The site on this NTPase from Euryarchaeota posed a mixed chemical problem. Aromatic and aliphatic side chains lay among glycine-containing loops with accessible backbone, and lysines and an arginine stood close by. A minibinder, here of 91 residues, had to cover the nonpolar surface without stranding the polar groups around it.

Target sequence: MIIVITGEKHVGKTTVLKKIIENLGKDIFGVISESFNDGFWVEDLNTKEKRVLASKNKIGFKLRGYYFDPEVIKFVKKALERKGEILVYDEIGYLEMNGFIDVFKYLKKNSIVIVRKDILKDVLKKMDEYKVFTVTKKNRNVIANKILELCNNIF

Starting binder sequence: SPDEADLTQFEKDLKKIKDPKKAFRIFLLHLELFVEVFANSGKRELGIRNIASLVKAGINAGVVTLEQAEKLMKENGATKEEIEEVRKRVQ

Backbone model:
């Protein structure tokens, strides 16, 4: 079963995800991402190591306005290959849909993922069993507990 | 296409690297990734264009010859036909 978290930019999706994983009580692995100035950090949830995944100003190839470093893509792939009960992935976007990180082969385990709203329909076509939760300004303070209750029943 | 990789700044940055072994390692890392993505994506035309763009950048930066790039593609699983298509676009 895949729990899919989506919603508008900056609505608090990563904050909701952090609340869930802090209270889940399961062995988790994977990555979370956070924006800064003109880029995105990615953090390995096991080692707590952080890398700049996407930048406006780095050596690498450019895709949809950001530069990416293949070394950091390898870092993400290593995080996905770790042992654990629940895979956590923040965020599925254009990098993953273009095949640079084939996250979908790892989603056979119980998983919690954040998906960009603008590609949600295309991402869901690659999934078999999922449940979608949309974070909004109205529900962002309570939706983490709702998702956590479901996770405790099905994980 | 918005999904096409842009290697313009990459070529400029490669030209600034004084250590040729370092420049080659950076090029090789990109080539390995691009050939892997091509194999995974199923988007043949886009994949060929992205690899050709990368190879052209490496050649223009003086980091690799076309023959070296073709050998590296073969070592990473590219077919003879795929290598020929890249060659045509680079030339």
């Amino acid at each position: 079963m895949i729990i899919v978290i989506t919603g508008e930019k900056h609505v608090g999706k990563t904050t909701v995800l952090k609340k869930i994983i802090e209270n889940l009580g399961k062995d988790i692995f994977g990555v979370i991402s956070e924006s800064f100035n003109d880029g995105f950090w990615v953090e390995d949830l096991n080692t707590k190591e952080k890398r700049v995944l996407a930048s406006k100003n780095k050596i690498g190839f450019k895709l949809r306005g950001y530069y990416f470093d293949p070394e950091v893509i390898k870092f993400v792939k290593k995080a996905l290959e770790r042992k654990g009960e629940i895979l956590v992935y923040d965020e599925i976007g254009y990098l993953e849909m273009n095949g640079f990180i084939d996250v979908f082969k790892y989603l056979k385990k119980n998983s919690i993922v954040i998906v960009r709203k603008d590609i949600l329909k295309d991402v869901l076509k690659k999934m078999d069993e999922y449940k979608v939760f949309t974070v909004t300004k109205k529900n962002r303070n309570v939706i983490a507990n709702k998702i956590l209750e479901l996770c405790n029943n099905i994980f | 296409s918005p999904d096409e990789a842009d290697l313009t700044q990459f070529e400029k940055d490669l030209k600034k690297i004084k250590d040729p072994k370092k420049a080659f390692r950076i090029f090789l890392l990109h080539l390995e990734l691009f050939v892997e993505v091509f194999a995974n994506s199923g988007k043949r035309e886009l994949g060929i264009r992205n690899i050709a763009s990368l190879v052209k950048a490496g050649i223009n930066a003086g980091v690799v010859t076309l023959e070296q790039a073709e050998k590296l593609m073969k070592e990473n699983g590219a077919t003879k036909e795929e290598i020929e298509e890249v060659r045509k676009r680079v030339q």

All structures and binding effects described here were computed, and experiments would be needed to confirm them.

In the starting model, the binder's N-terminal loop lay against the target's Phe61, Lys62, Arg64 and Asn98, and helix 1 touched Ile59 and Tyr67. Helix 2 covered the target's Phe61, Pro70, Ile73 and Phe100, and its Glu36 formed a salt bridge with target Lys77. Each design was made from, and compared with, the best one so far, called the parent. Mutations always refer to the binder.

The first design carried Asp6Glu in the N-terminal loop, where the aspartate's backbone was hydrogen-bonded to that of target Lys62. The mutation was predicted to be severely damaging. The binder could no longer be placed reliably on the target, so there were no contacts to explain why an extra methylene cost so much.

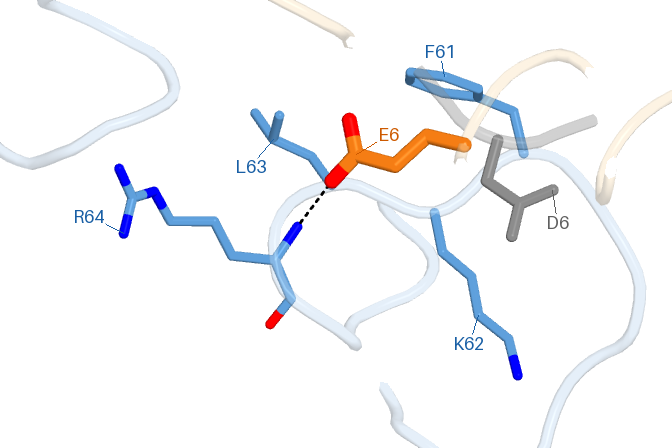
Asp6Glu is shown with the old side chain in gray, the new one in orange, and target Phe61, Lys62, Leu63 and Arg64 in blue. Only one of the repeated predictions is pictured each time, with dashes for its possible hydrogen bonds; the text follows the consensus of the predictions, so the two can differ.

Val37Ala shortened a helix 2 residue that rested against target Gly99 and Phe100. Predicted binding was much stronger, and this design became the parent. Alanine kept both partners, and binder Ser41, a turn along the helix, now reached target Asn98. The branched valine had probably held the helix slightly away from this target loop.

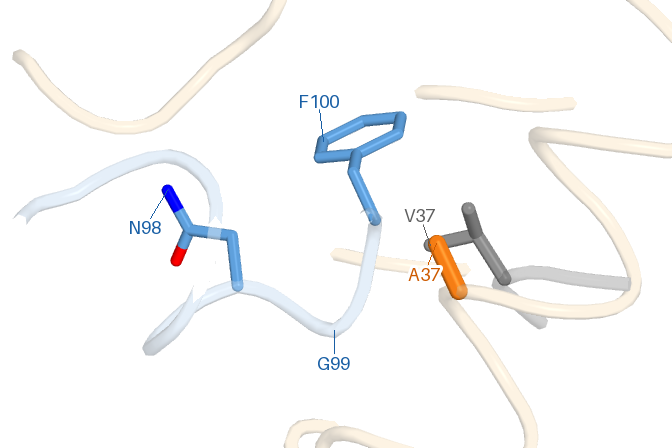
Val37Ala is shown beside target Asn98, Gly99 and Phe100.

Ala37Leu then put a larger side chain at the same position, facing target Gly99 and Phe100. By the model, this design was far less likely to bind, and no dependable arrangement of the complex emerged. With valine and leucine both inferior to alanine, the simplest reading was a shortage of room.

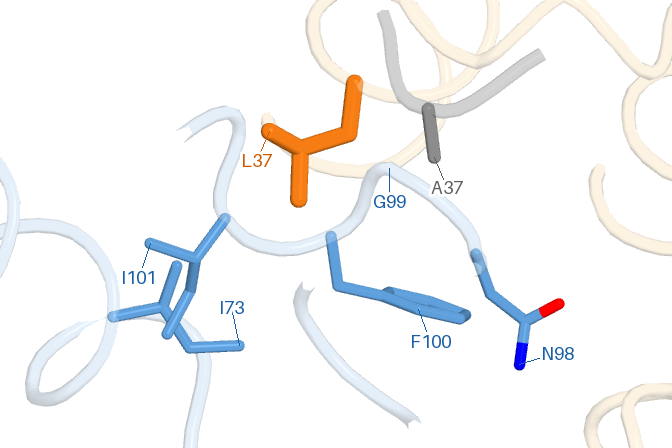
Ala37Leu is drawn with target Ile73, Gly99 and Phe100.

The next design combined Leu7Phe in the loop with Gln9Lys in helix 1. The leucine had touched target Phe61, and the glutamine target Tyr67. Together they were predicted to strengthen binding, and both were carried forward. Phe7 stayed against Phe61, plausibly offering it a broader aromatic surface, while Lys9 kept the Tyr67 contact and added a hydrogen bond to the backbone of target Lys58. This comparison alone could not divide the credit.

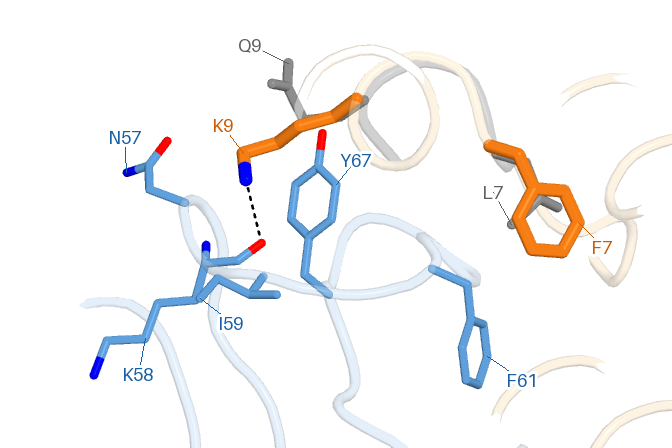
Leu7Phe and Gln9Lys appear with target Lys58, Ile59, Phe61 and Tyr67.

Arg25Asn and Leu33Met came together in helix 2. In the parent, Arg25 formed a salt bridge with target Glu71, and Leu33 sat among target Phe61, Pro70, Ile73 and Phe100. The pair was predicted to diminish binding sharply. Methionine touched the same residues as leucine, but Asn25 found no lasting partner. Binder His30 also left target Phe61, while binder Leu29 picked up Pro70. The missing salt bridge, a poorer fit of the flexible methionine, or both could have been responsible.

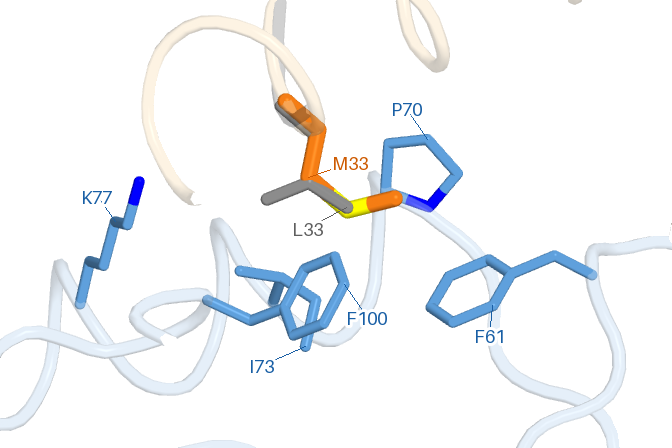
Leu33Met is shown among target Phe61, Pro70, Ile73 and Phe100.

Phe7Ser exchanged the loop's ring, which lay against target Phe61, for a small polar group. Predicted binding was far weaker. Serine made no consistent contact, binder Asp3 lost its hold on target Asn98, and binder Phe10 came away from target Gly60. A large hydrophobic residue at position 7 therefore seemed both to cover Phe61 and to steady the neighboring chain.

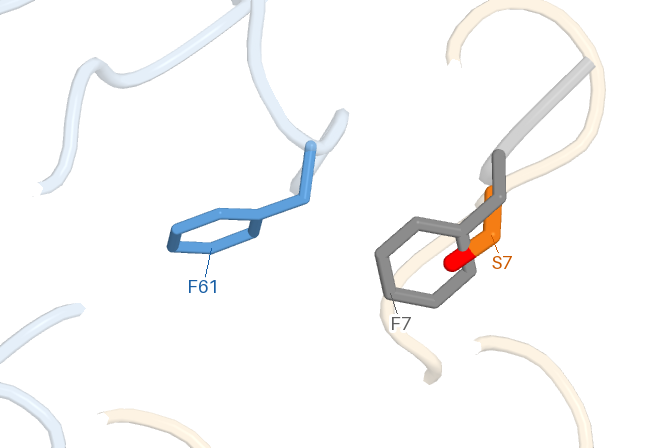
Phe7Ser is shown with target Phe61.

In helix 1, Lys9Tyr replaced the lysine that leaned on target Tyr67 and bonded to the backbone of target Lys58. The mutation was predicted to be tolerated, with no clear gain, so the parent stayed. Tyrosine retained only the Tyr67 contact. Elsewhere, binder Phe10 and Arg25 lost target Gly60 and Glu71, respectively, and binder Leu29 gained Pro70. The lysine's hydrogen bond was apparently dispensable.

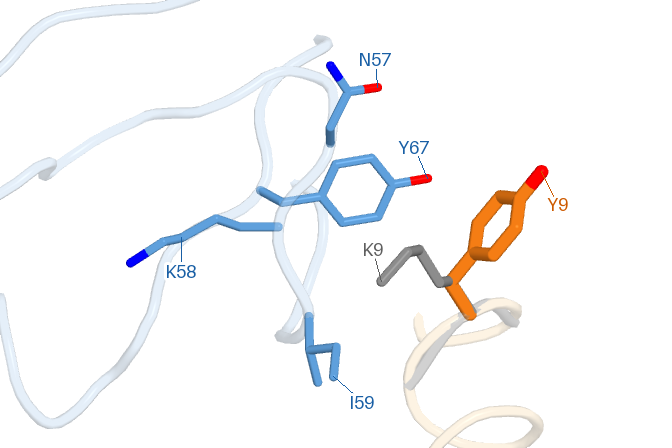
Lys9Tyr is drawn near target Lys58, Ile59 and Tyr67.

Another design paired Asp3Tyr with Ala37Ser. The loop aspartate had made a salt bridge to target Arg64 and a hydrogen bond to Asn98, while the alanine faced target Gly99 and Phe100. Predicted binding was essentially unchanged, and neither mutation was kept. Tyr3 gave up the salt bridge but spread across target Tyr94, Met97 and Asn98, bonding to the last through its own backbone. Ser37 kept alanine's contacts, binder Pro2 reached Tyr94, and binder Lys43 lost its hydrogen bond to Asn98. New nonpolar contact may have offset the polar losses, although opposing effects of the two mutations could not be excluded.

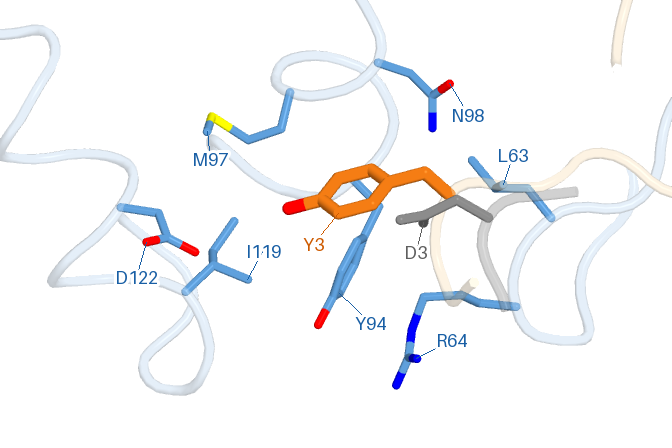
Asp3Tyr appears with target Arg64, Tyr94, Met97 and Asn98.

Phe10Leu altered the helix 1 residue that lay over target Gly60. This was predicted to boost binding, and the design became the new parent. Leucine still covered the glycine, and binder His30 gained a hydrogen bond to the backbone of target Phe61. The smaller side chain may have let the binder settle close enough for that bond to form.

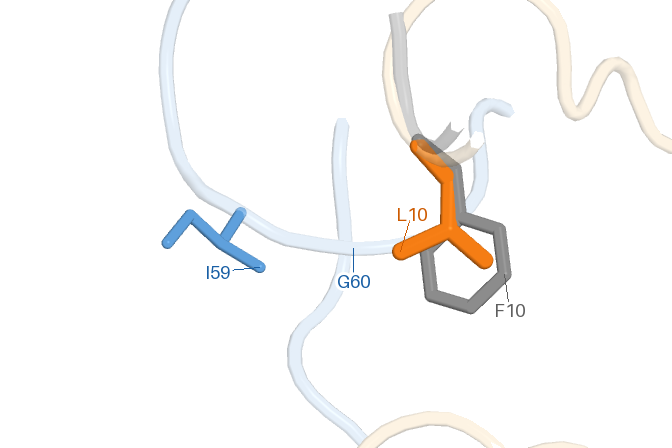
Phe10Leu is shown beside target Ile59 and Gly60.

Near the end of helix 2, Ser41Asn enlarged a residue that touched target Asn98. By the model, the design was about as likely to bind as the parent, and serine was retained. The new asparagine hydrogen-bonded to the backbone of Asn98, but binder Lys43 lost its own bond to that residue, which looked like an even exchange.

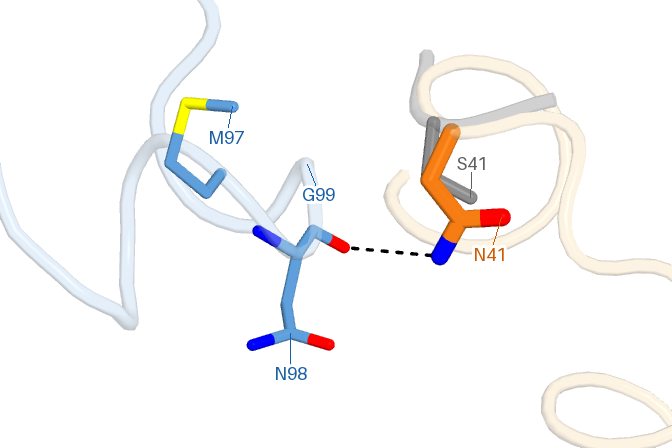
Ser41Asn is drawn with target Met97, Asn98 and Gly99.

Asp6Trp returned to the loop position that rested on target Lys62 and paired with its backbone. It was predicted to weaken binding greatly. Tryptophan touched target Gly60, Phe61, Lys62 and Tyr67 and bonded to the Gly60 backbone, but the pairing with Lys62 disappeared. Binder Pro2 and Asp3 also let go of target Arg64, and Asp3 lost its hydrogen bond to Asn98. The bulky ring seemed to gain its contacts by displacing the rest of the loop.

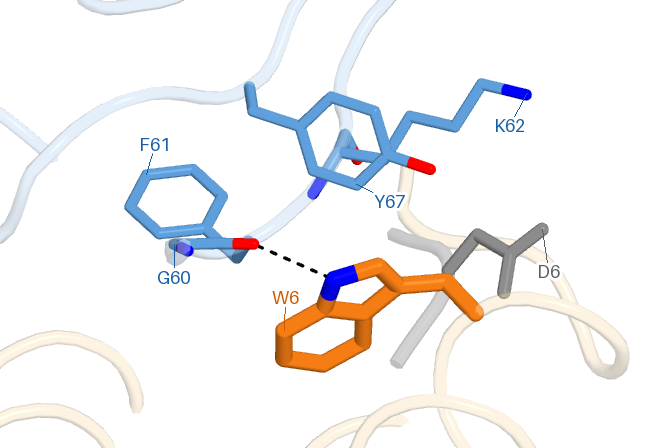
Asp6Trp is shown among target Gly60, Phe61, Lys62 and Tyr67.

Asp6Gln put a neutral amide in place of the same aspartate beside target Lys62. Here too, predicted binding was much weaker. Glutamine touched Lys62 and bonded to its backbone, yet binder Pro2 and Asp3 suffered the same losses as with tryptophan. Binder Leu29 gained target Pro70, and binder Arg25 came near the similarly charged target Lys74. Polarity alone was apparently not enough to hold the loop in place.

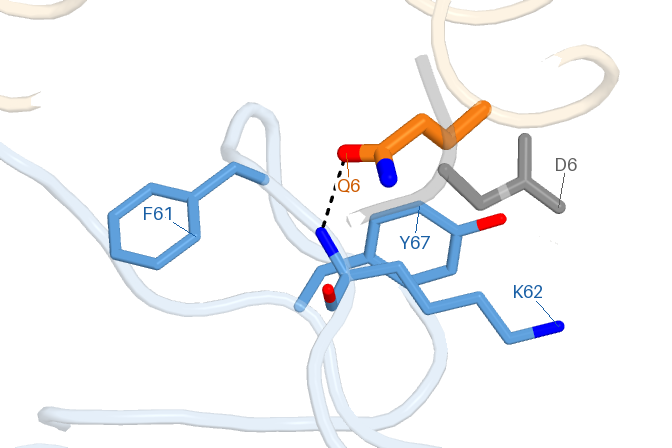
Asp6Gln appears with target Phe61, Lys62 and Tyr67.

With Asp6Met, that partner of target Lys62 became flexible and nonpolar. The mutation was predicted to be damaging, though less severely than the other replacements there. Methionine preserved the backbone pairing and touched target Phe61, perhaps softening the penalty, but the same Pro2 and Asp3 interactions vanished. Since glutamate had kept the charge and still fared poorly, aspartate's short reach together with its carboxylate probably helped to shape the loop.

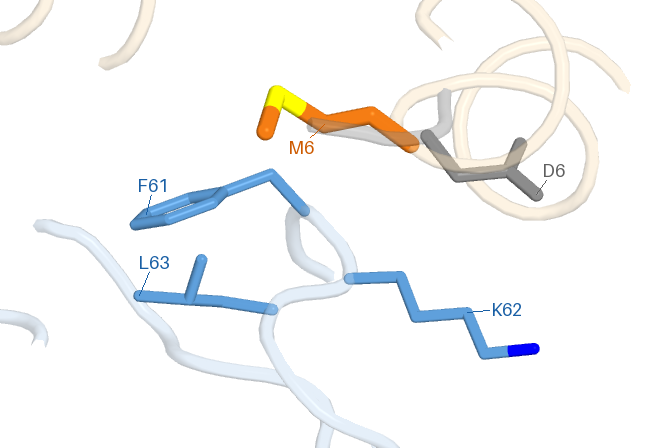
Asp6Met is drawn beside target Phe61, Lys62 and Leu63.

Lys9Gln restored the starting residue where lysine had engaged target Tyr67 and the Lys58 backbone. Predicted binding hardly moved, and the parent kept its lysine. Glutamine touched both residues without the hydrogen bond. Binder Leu10 and Asp13 lost contact with target Gly60 and Ile59, and binder His30 lost its bond to Phe61. The contacts did not explain why this cost so little, which cautioned against leaning heavily on the His30 bond. The result also suggested that Leu7Phe had supplied most of the earlier joint gain.

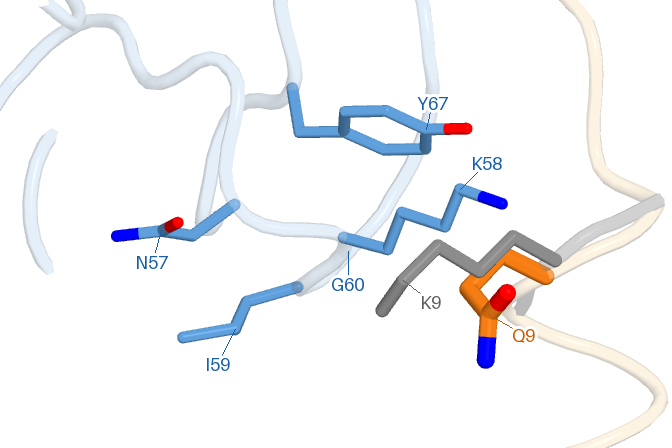
Lys9Gln is shown with target Lys58, Ile59, Gly60 and Tyr67.

Leu10Met swapped the branched side chain over target Gly60 for a longer, unbranched one. This design was less likely to bind, by the model. Methionine only grazed the glycine, so leucine's compact shape appeared to suit this stretch of backbone better than either a flexible chain or the original ring.

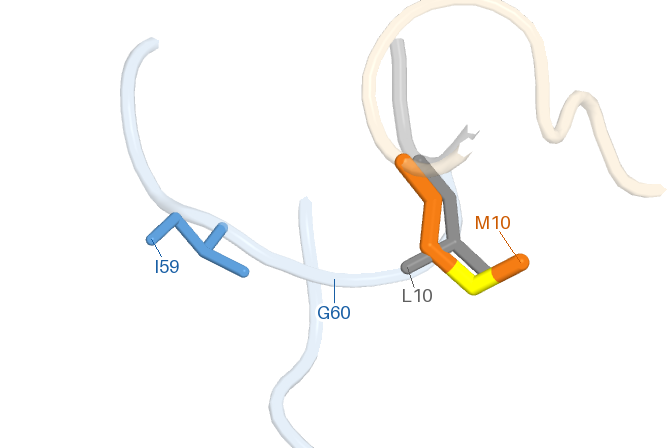
Leu10Met appears next to target Ile59 and Gly60.

Phe34Glu introduced a charge in helix 2, where the ring had met target Phe61 and Phe100. It was predicted to diminish binding drastically. Glutamate kept only the Phe100 contact, and binder Leu10 slipped off target Gly60. The likely cost lay in breaking up an aromatic cluster and partly burying a carboxylate.

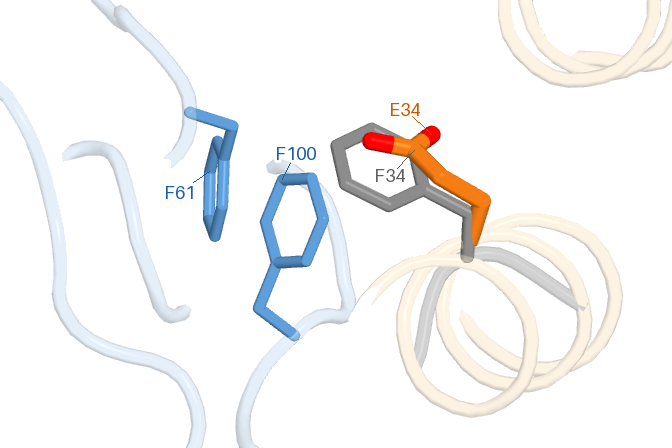
Phe34Glu is drawn with target Phe61 and Phe100.

The best design overall carried Leu7Phe, Gln9Lys, Phe10Leu and Val37Ala, and its predicted binding was much stronger than that of the start, with a confidently modelled interface.

Final binder sequence: SPDEADFTKLEKDLKKIKDPKKAFRIFLLHLELFVEAFANSGKRELGIRNIASLVKAGINAGVVTLEQAEKLMKENGATKEEIEEVRKRVQ

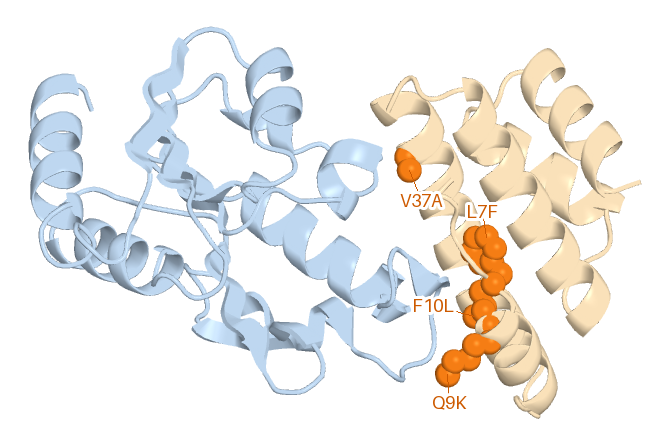
The whole final complex is shown with the target in pale blue, the binder in pale orange, and side chains that differ from the start as orange spheres.

Taken together, the predictions favored a binder that covered target Phe61 and Phe100 with hydrophobic side chains: phenylalanine at positions 7 and 34, alongside Leu33, whose contribution was never isolated. Opposite the target's glycines they favored a close fit, with leucine at 10 over Gly60 and a residue as small as alanine at 37 against Gly99. In the binder's loop they preferred aspartate at 6 to every alternative tried, apparently because it kept the N-terminus on target Arg64 and Asn98. Binder positions 9 and 41, and possibly 3, were more forgiving, and an added hydrogen bond at 9 or 41 brought no clear predicted benefit. The predictions argued against bulk at 37, a small polar residue at 7, an acid at 34, methionine at 10, and replacing Arg25 and Leu33 together with asparagine and methionine.